User: What surface does the binder cover on this DinB-like domain-containing protein from Ktedonobacterales?

Target: MTTVESSFEKVRPKMVAARIEFMGRLAKFSKAELAQLSTHEGYTPLRLAYHLYIADGLALDQMQRVQNEENPLLEDLAVEVPHLLETAEPPTSLDAVLGGLVARREEIFEYLKSLPEEAWARPFHTSEQEGCKFYQLVDALPQFDQEHAQQLVAIKAQKTE

Starting binder: QNFYDITFYEIYRALKEILKLRQKGTSKDDTLKILSGTGFNPNLVRALVQYIFNDIDEDEDED

Predicted structure:
């Protein structure tokens, strides 16, 4: 029997690896470090994790819209997520934020597994770009995780001087 | 690096066990030894332990 790797199976290892890295690097911070350290812009490690939690929820909503609407206009997550974070208190418990990251990403995986292969080419557009395809929306998630993991690395490196 | 068989719940469960052992003062090597018998994906355990126990600038695993 010949197997062809599905679109989901192509992205799955990237999403898993990026989330393993982020969660592992986040978990390295001590309780004192979680309270004291931040990016230059003032983002604490728990706030970075909450950012990913919110982004996954919005991304799932957008994925559902691509499947249920014809060529929808999607809002830029980079604009919407910061506005939500400005009014929300960051979590104070590492365990709570890790659990939320897991639950939200598993919801995405269950959804993606349910999709037929042709779903991955369904179109959407943004205010800046026509002709986007569903797989591009999904591919952005591990990249976003990787960017946030690098911010954790940068925060941690500030202590080595 | 083969993570095809891993769910995010397995990541969370493994991470919680590693943090529990770290809180008790278990060493990196003992943590790996203890978790090798638990049925977690061994690549997952190695990756998490590396991120959690290594200092940022002390990773010399490049050969």

Reply: It covers two helical stretches of the target, roughly Arg12 to Lys28 and Leu94 to Phe109, where hydrophobic side chains lie among charged ones. All structures and binding effects here are computed, not measured, and may be mistaken.

User: The binder's Leu19 rests on target Ala27, and its Arg22 hydrogen-bonds to that residue's backbone. Would Leu19 to Met with Arg22 to Pro disrupt binding?

Reply: No, predicted binding looks undisturbed. Met19 grazes target Leu94 and Pro22 loses the hydrogen bond, which seems dispensable. The starting design remains the parent sequence.

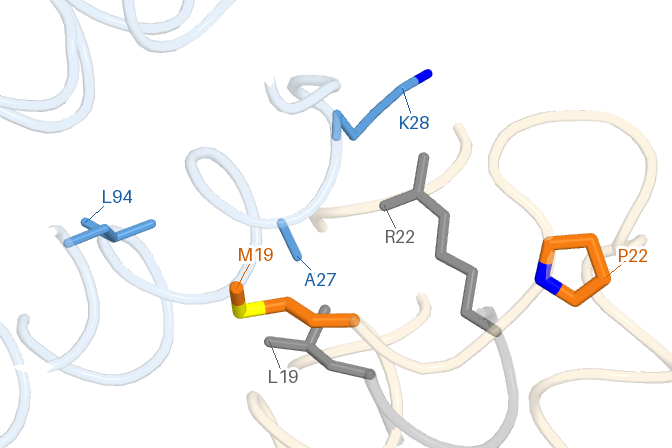
Leu19 to Met and Arg22 to Pro near target Ala27, Lys28 and Leu94, with old side chains gray, new ones orange and target residues blue. These views use one predicted model apiece and draw its polar contacts as dashes; the text counts only contacts that most of the models share.

User: Binder Tyr51 lies across target Ile20, Glu21, Gly24 and Arg25. How does Tyr51 to Arg with Arg22 to His change binding?

Reply: It severely erodes predicted binding, leaving no reliable pose. Losing a flat ring over the exposed Gly24 may be costly, though either mutation could be responsible.

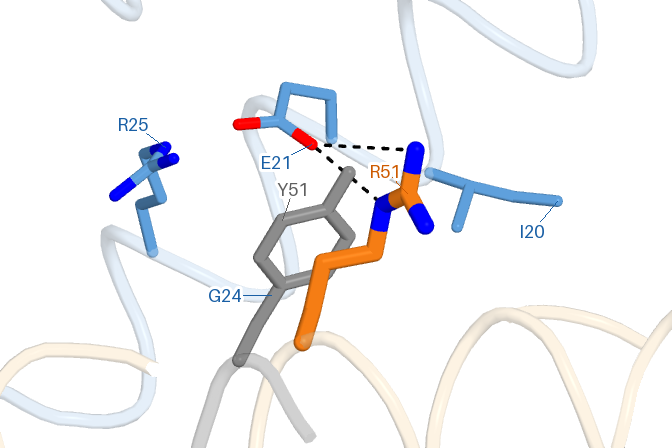
Tyr51 to Arg by target Ile20, Glu21, Gly24 and Arg25.

User: Binder Phe8 touches target Met15, Val16, Arg19, Val102, Arg105, Glu106 and Phe109, while Asn54 makes a backbone hydrogen bond with target Lys28. Are Phe8 to Met and Asn54 to Gly together enhancing, neutral or detrimental?

Reply: Enhancing, as modelled, and both enter the parent sequence. Met8 keeps those neighbours except Met15 and Val16, and Gly54 lets go. Flexible methionine may fit better, but this step cannot separate the two mutations.

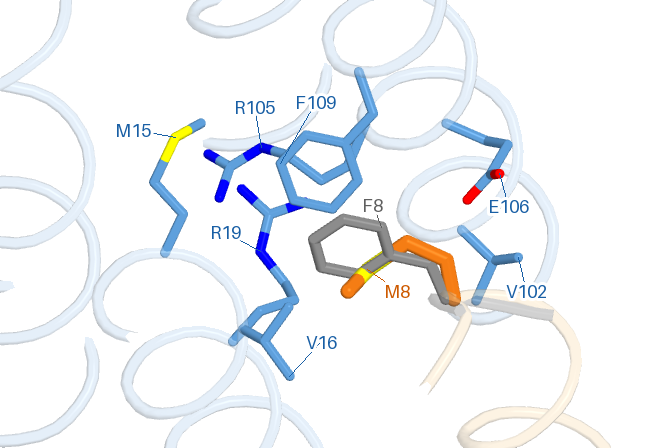
Phe8 to Met among target Val16, Arg19, Val102, Glu106 and Phe109.

User: Binder Ile6 touches target Val16 and makes a backbone hydrogen bond with Arg12; binder Asp61 has no lasting contact. Would Ile6 to Leu with Asp61 to Asn disrupt binding?

Reply: Yes, predicted binding weakens, so neither stays. Leu6 keeps the hydrogen bond but leaves Val16, and Asn61 remains unengaged. Leucine's different branching may suit this spot poorly.

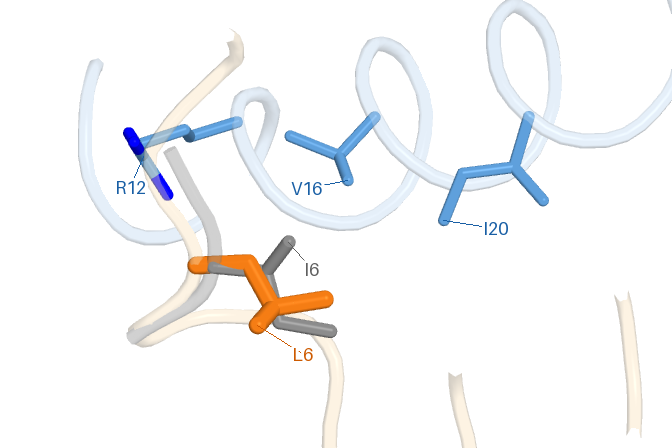
Ile6 to Leu near target Arg12, Val16 and Ile20.

User: Binder Phe3 covers target Val16, Ala17 and Ile20, and binder Leu15 meets Met23, Ala27 and Leu98. What does Phe3 to Tyr with Leu15 to Ala do?

Reply: It erodes computed binding. Tyr3 adds target Pro13, but Ala15 is probably too short for its hydrophobic patch and loses contact. The pair is dropped.

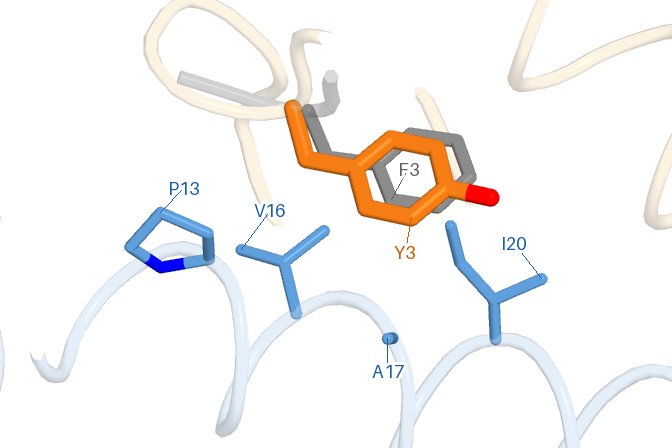
Phe3 to Tyr by target Pro13, Val16, Ala17 and Ile20.

User: Binder Tyr12 hydrogen-bonds to target Asp95 and lies on Leu98, Gly99 and Val102. How would you classify Tyr12 to Lys with Tyr51 to Trp, the ring over target Gly24?

Reply: Strongly detrimental in the prediction. Lys12 forms a salt bridge with Asp95, and both new residues keep the old neighbours, although binder Leu15 loses Leu98. The contacts hardly explain so large a drop.

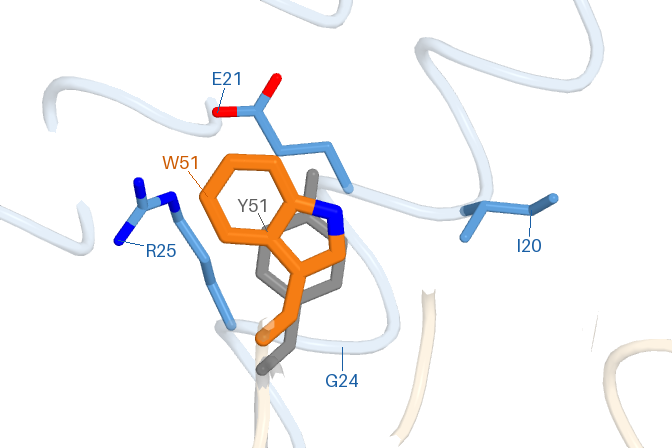
Tyr51 to Trp by target Ile20, Glu21, Gly24 and Arg25.

User: Binder Phe53 has no stable contact with the target. Would Phe53 to Tyr disrupt binding?

Reply: No, modelled binding is about the same. Tyr53 also stays clear, presumably leaving its hydroxyl nothing to offer. The parent sequence stands.

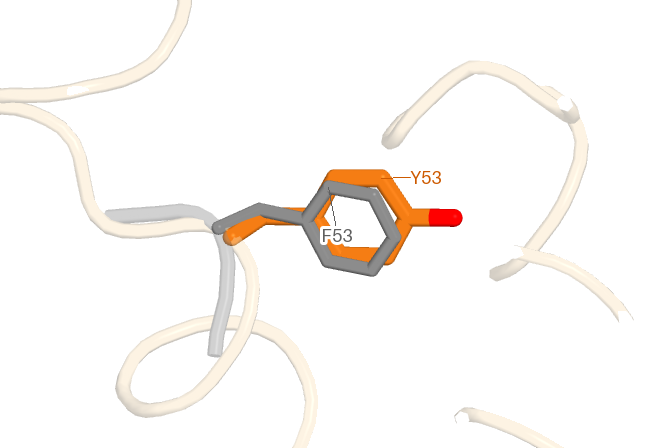
Phe53 to Tyr, with no target residue close enough to draw.

User: Binder Thr7 only brushes target Arg12 and Glu106. How does Thr7 to Val affect binding?

Reply: Predicted binding falls sharply, and no dependable pose emerges. Thr7 directly precedes the binder's first helix, so its hydroxyl may cap that helix, which valine cannot do.

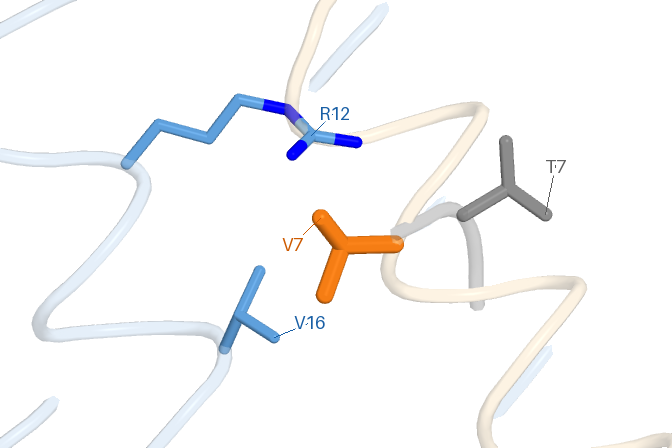
Thr7 to Val, laid onto the earlier design's pose, near target Arg12 and Val16.

User: Back at binder Ile6, beside target Arg12 and Val16, is Ile6 to Val enhancing, neutral or detrimental?

Reply: Enhancing, by prediction, and Val6 joins the parent sequence. It keeps both contacts, so they don't explain the gain. Perhaps valine preserves isoleucine's branching near the backbone with less crowding.

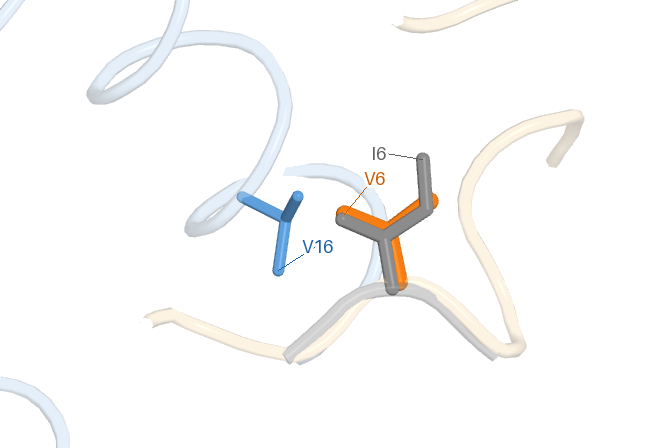
Ile6 to Val beside target Val16.

User: Would Phe3 to Tyr with Leu19 to Met, at the binder's contacts with target Val16, Ala17, Ile20 and Ala27, disrupt binding?

Reply: No, expected binding barely moves, and neither is kept. Tyr3 covers the same patch and Met19 adds target Leu94, but binder Val6 slips off Val16, possibly offsetting that gain.

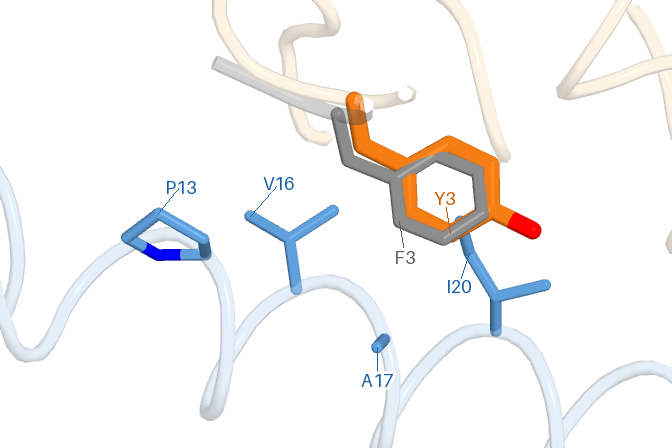
Phe3 to Tyr near target Pro13, Val16, Ala17 and Ile20.

User: Binder Leu15 sits against target Met23, Ala27 and Leu98, with Leu19 also on Ala27. How does Leu15 to Val with Leu19 to Met change binding?

Reply: It boosts predicted binding, and both carry forward. Val15 only skims its patch, Met19 spans Ala27 and Leu94, and binder Arg22 shifts its hydrogen bond to the backbone of target Lys28. Earlier pairs containing Met19 were neutral, so the shorter and longer side chains may complement each other.

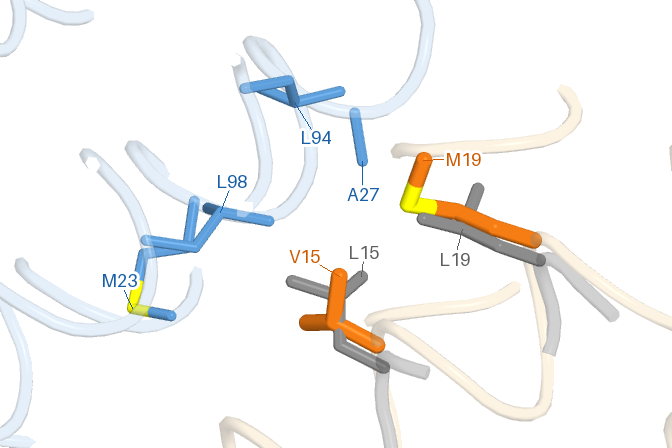
Leu15 to Val and Leu19 to Met by target Met23, Ala27, Leu94 and Leu98.

User: Binder Phe3 still covers target Val16, Ala17 and Ile20, while Asn43 holds no contact. How do you classify Phe3 to Tyr with Asn43 to Asp?

Reply: Neutral, as computed, so the parent sequence stays. Tyr3 adds a backbone hydrogen bond with target Arg12, and Asp43 stays unengaged. Either ring seems to serve.

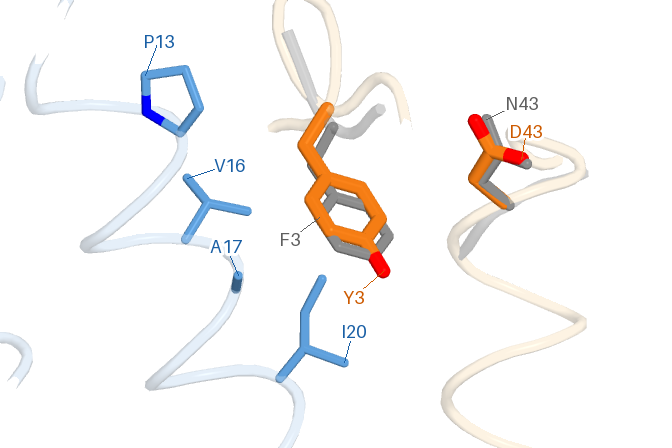
Phe3 to Tyr and Asn43 to Asp, with target Pro13, Val16, Ala17 and Ile20.

User: Neither Asn43 nor Glu58 of the binder engages the target. Would Asn43 to Asp with Glu58 to Asn disrupt binding?

Reply: No, predicted binding holds level. Neither replacement finds a partner, so moving the charge probably matters little. Neither is adopted.

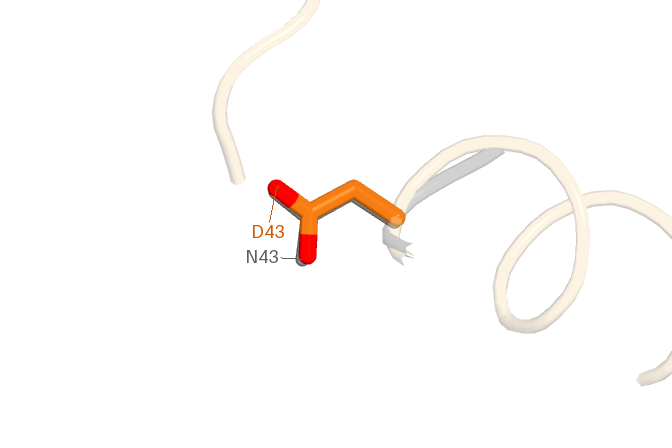
Asn43 to Asp, with no target residue within drawing range.

User: Gly37, in the binder's second helix, is off the interface. What does Gly37 to Arg do?

Reply: It leaves modelled binding much as is, and is not retained. Even arginine's long side chain apparently cannot reach the target steadily.

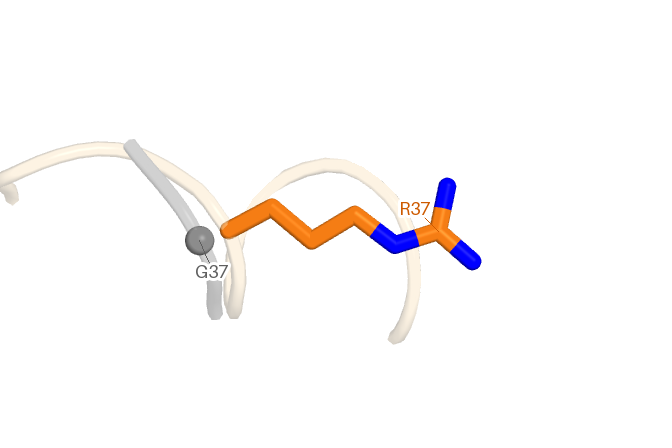
Gly37 to Arg, with no target residue near enough to show.

User: Binder Leu35 also lacks a target contact. Is Leu35 to Thr, with Phe3 to Tyr over target Val16, Ala17 and Ile20, enhancing, neutral or detrimental?

Reply: Neutral in the prediction, leaving the parent sequence unchanged. Thr35 makes no contact and Tyr3 keeps the same ones. Tyr3's repeated tolerance points to Ala15 as the likelier cause of that earlier loss.

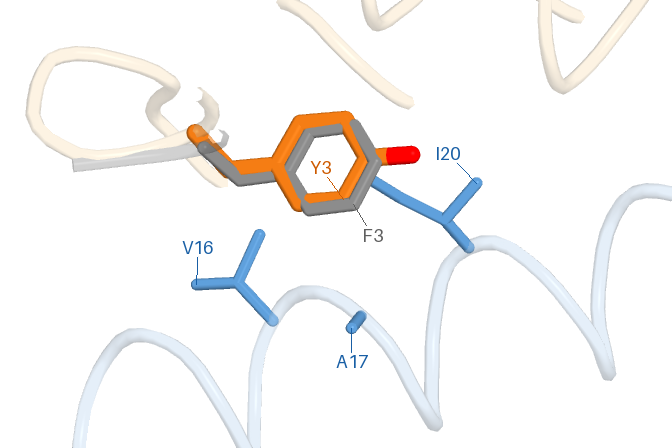
Phe3 to Tyr against target Val16, Ala17 and Ile20.

User: Binder Met8 now nestles among target Val102, Arg105, Glu106 and Phe109. Would Met8 to Phe disrupt binding?

Reply: Yes, predicted binding suffers, so Met8 stays. Phe8 adds Val16, Arg19 and a backbone hydrogen bond with Glu106, but binder Tyr4 loses its backbone bond with target Arg12. The rigid ring may displace the neighbouring loop.

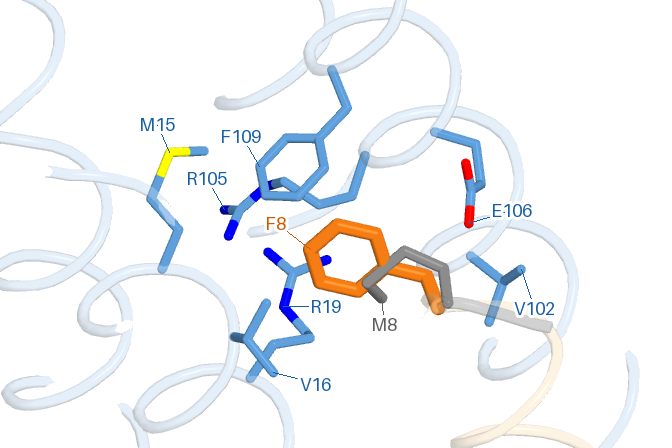
Met8 to Phe among target Val16, Arg19, Val102, Glu106 and Phe109.

User: Which design comes out best, and what does this target want?

Reply: The best design is: QNFYDVTMYEIYRAVKEIMKLRQKGTSKDDTLKILSGTGFNPNLVRALVQYIFGDIDEDEDED

It carries Ile6 to Val, Phe8 to Met, Leu15 to Val, Leu19 to Met and Asn54 to Gly. Its interface is confidently modelled, and its predicted binding is far better than the starting design's.

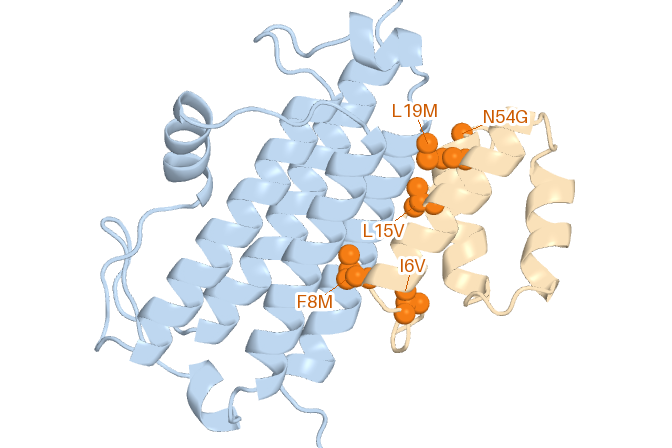
The final complex, target pale blue and binder pale orange, with side chains that differ from the start as orange spheres.

The predictions favor hydrophobic cover on both target helices. Binder Phe3, Ile11, Leu44 and Leu48 surround target Ile20, while Tyr51 and Ile52 lie over Gly24. Binder Tyr12 covers Leu98 to Val102 and, with Lys16, offers polar partners to Asp95.

Fit appears to matter more than bulk. The predictions favor an aromatic ring at binder position 3, compact valine at 6, flexible methionine at 8, and valine at 15 paired with methionine at 19. They argue for keeping Thr7 and avoiding Phe8. Leu6, Ala15 and replacements of Tyr12 or Tyr51 also look risky, though each appears only in paired mutations.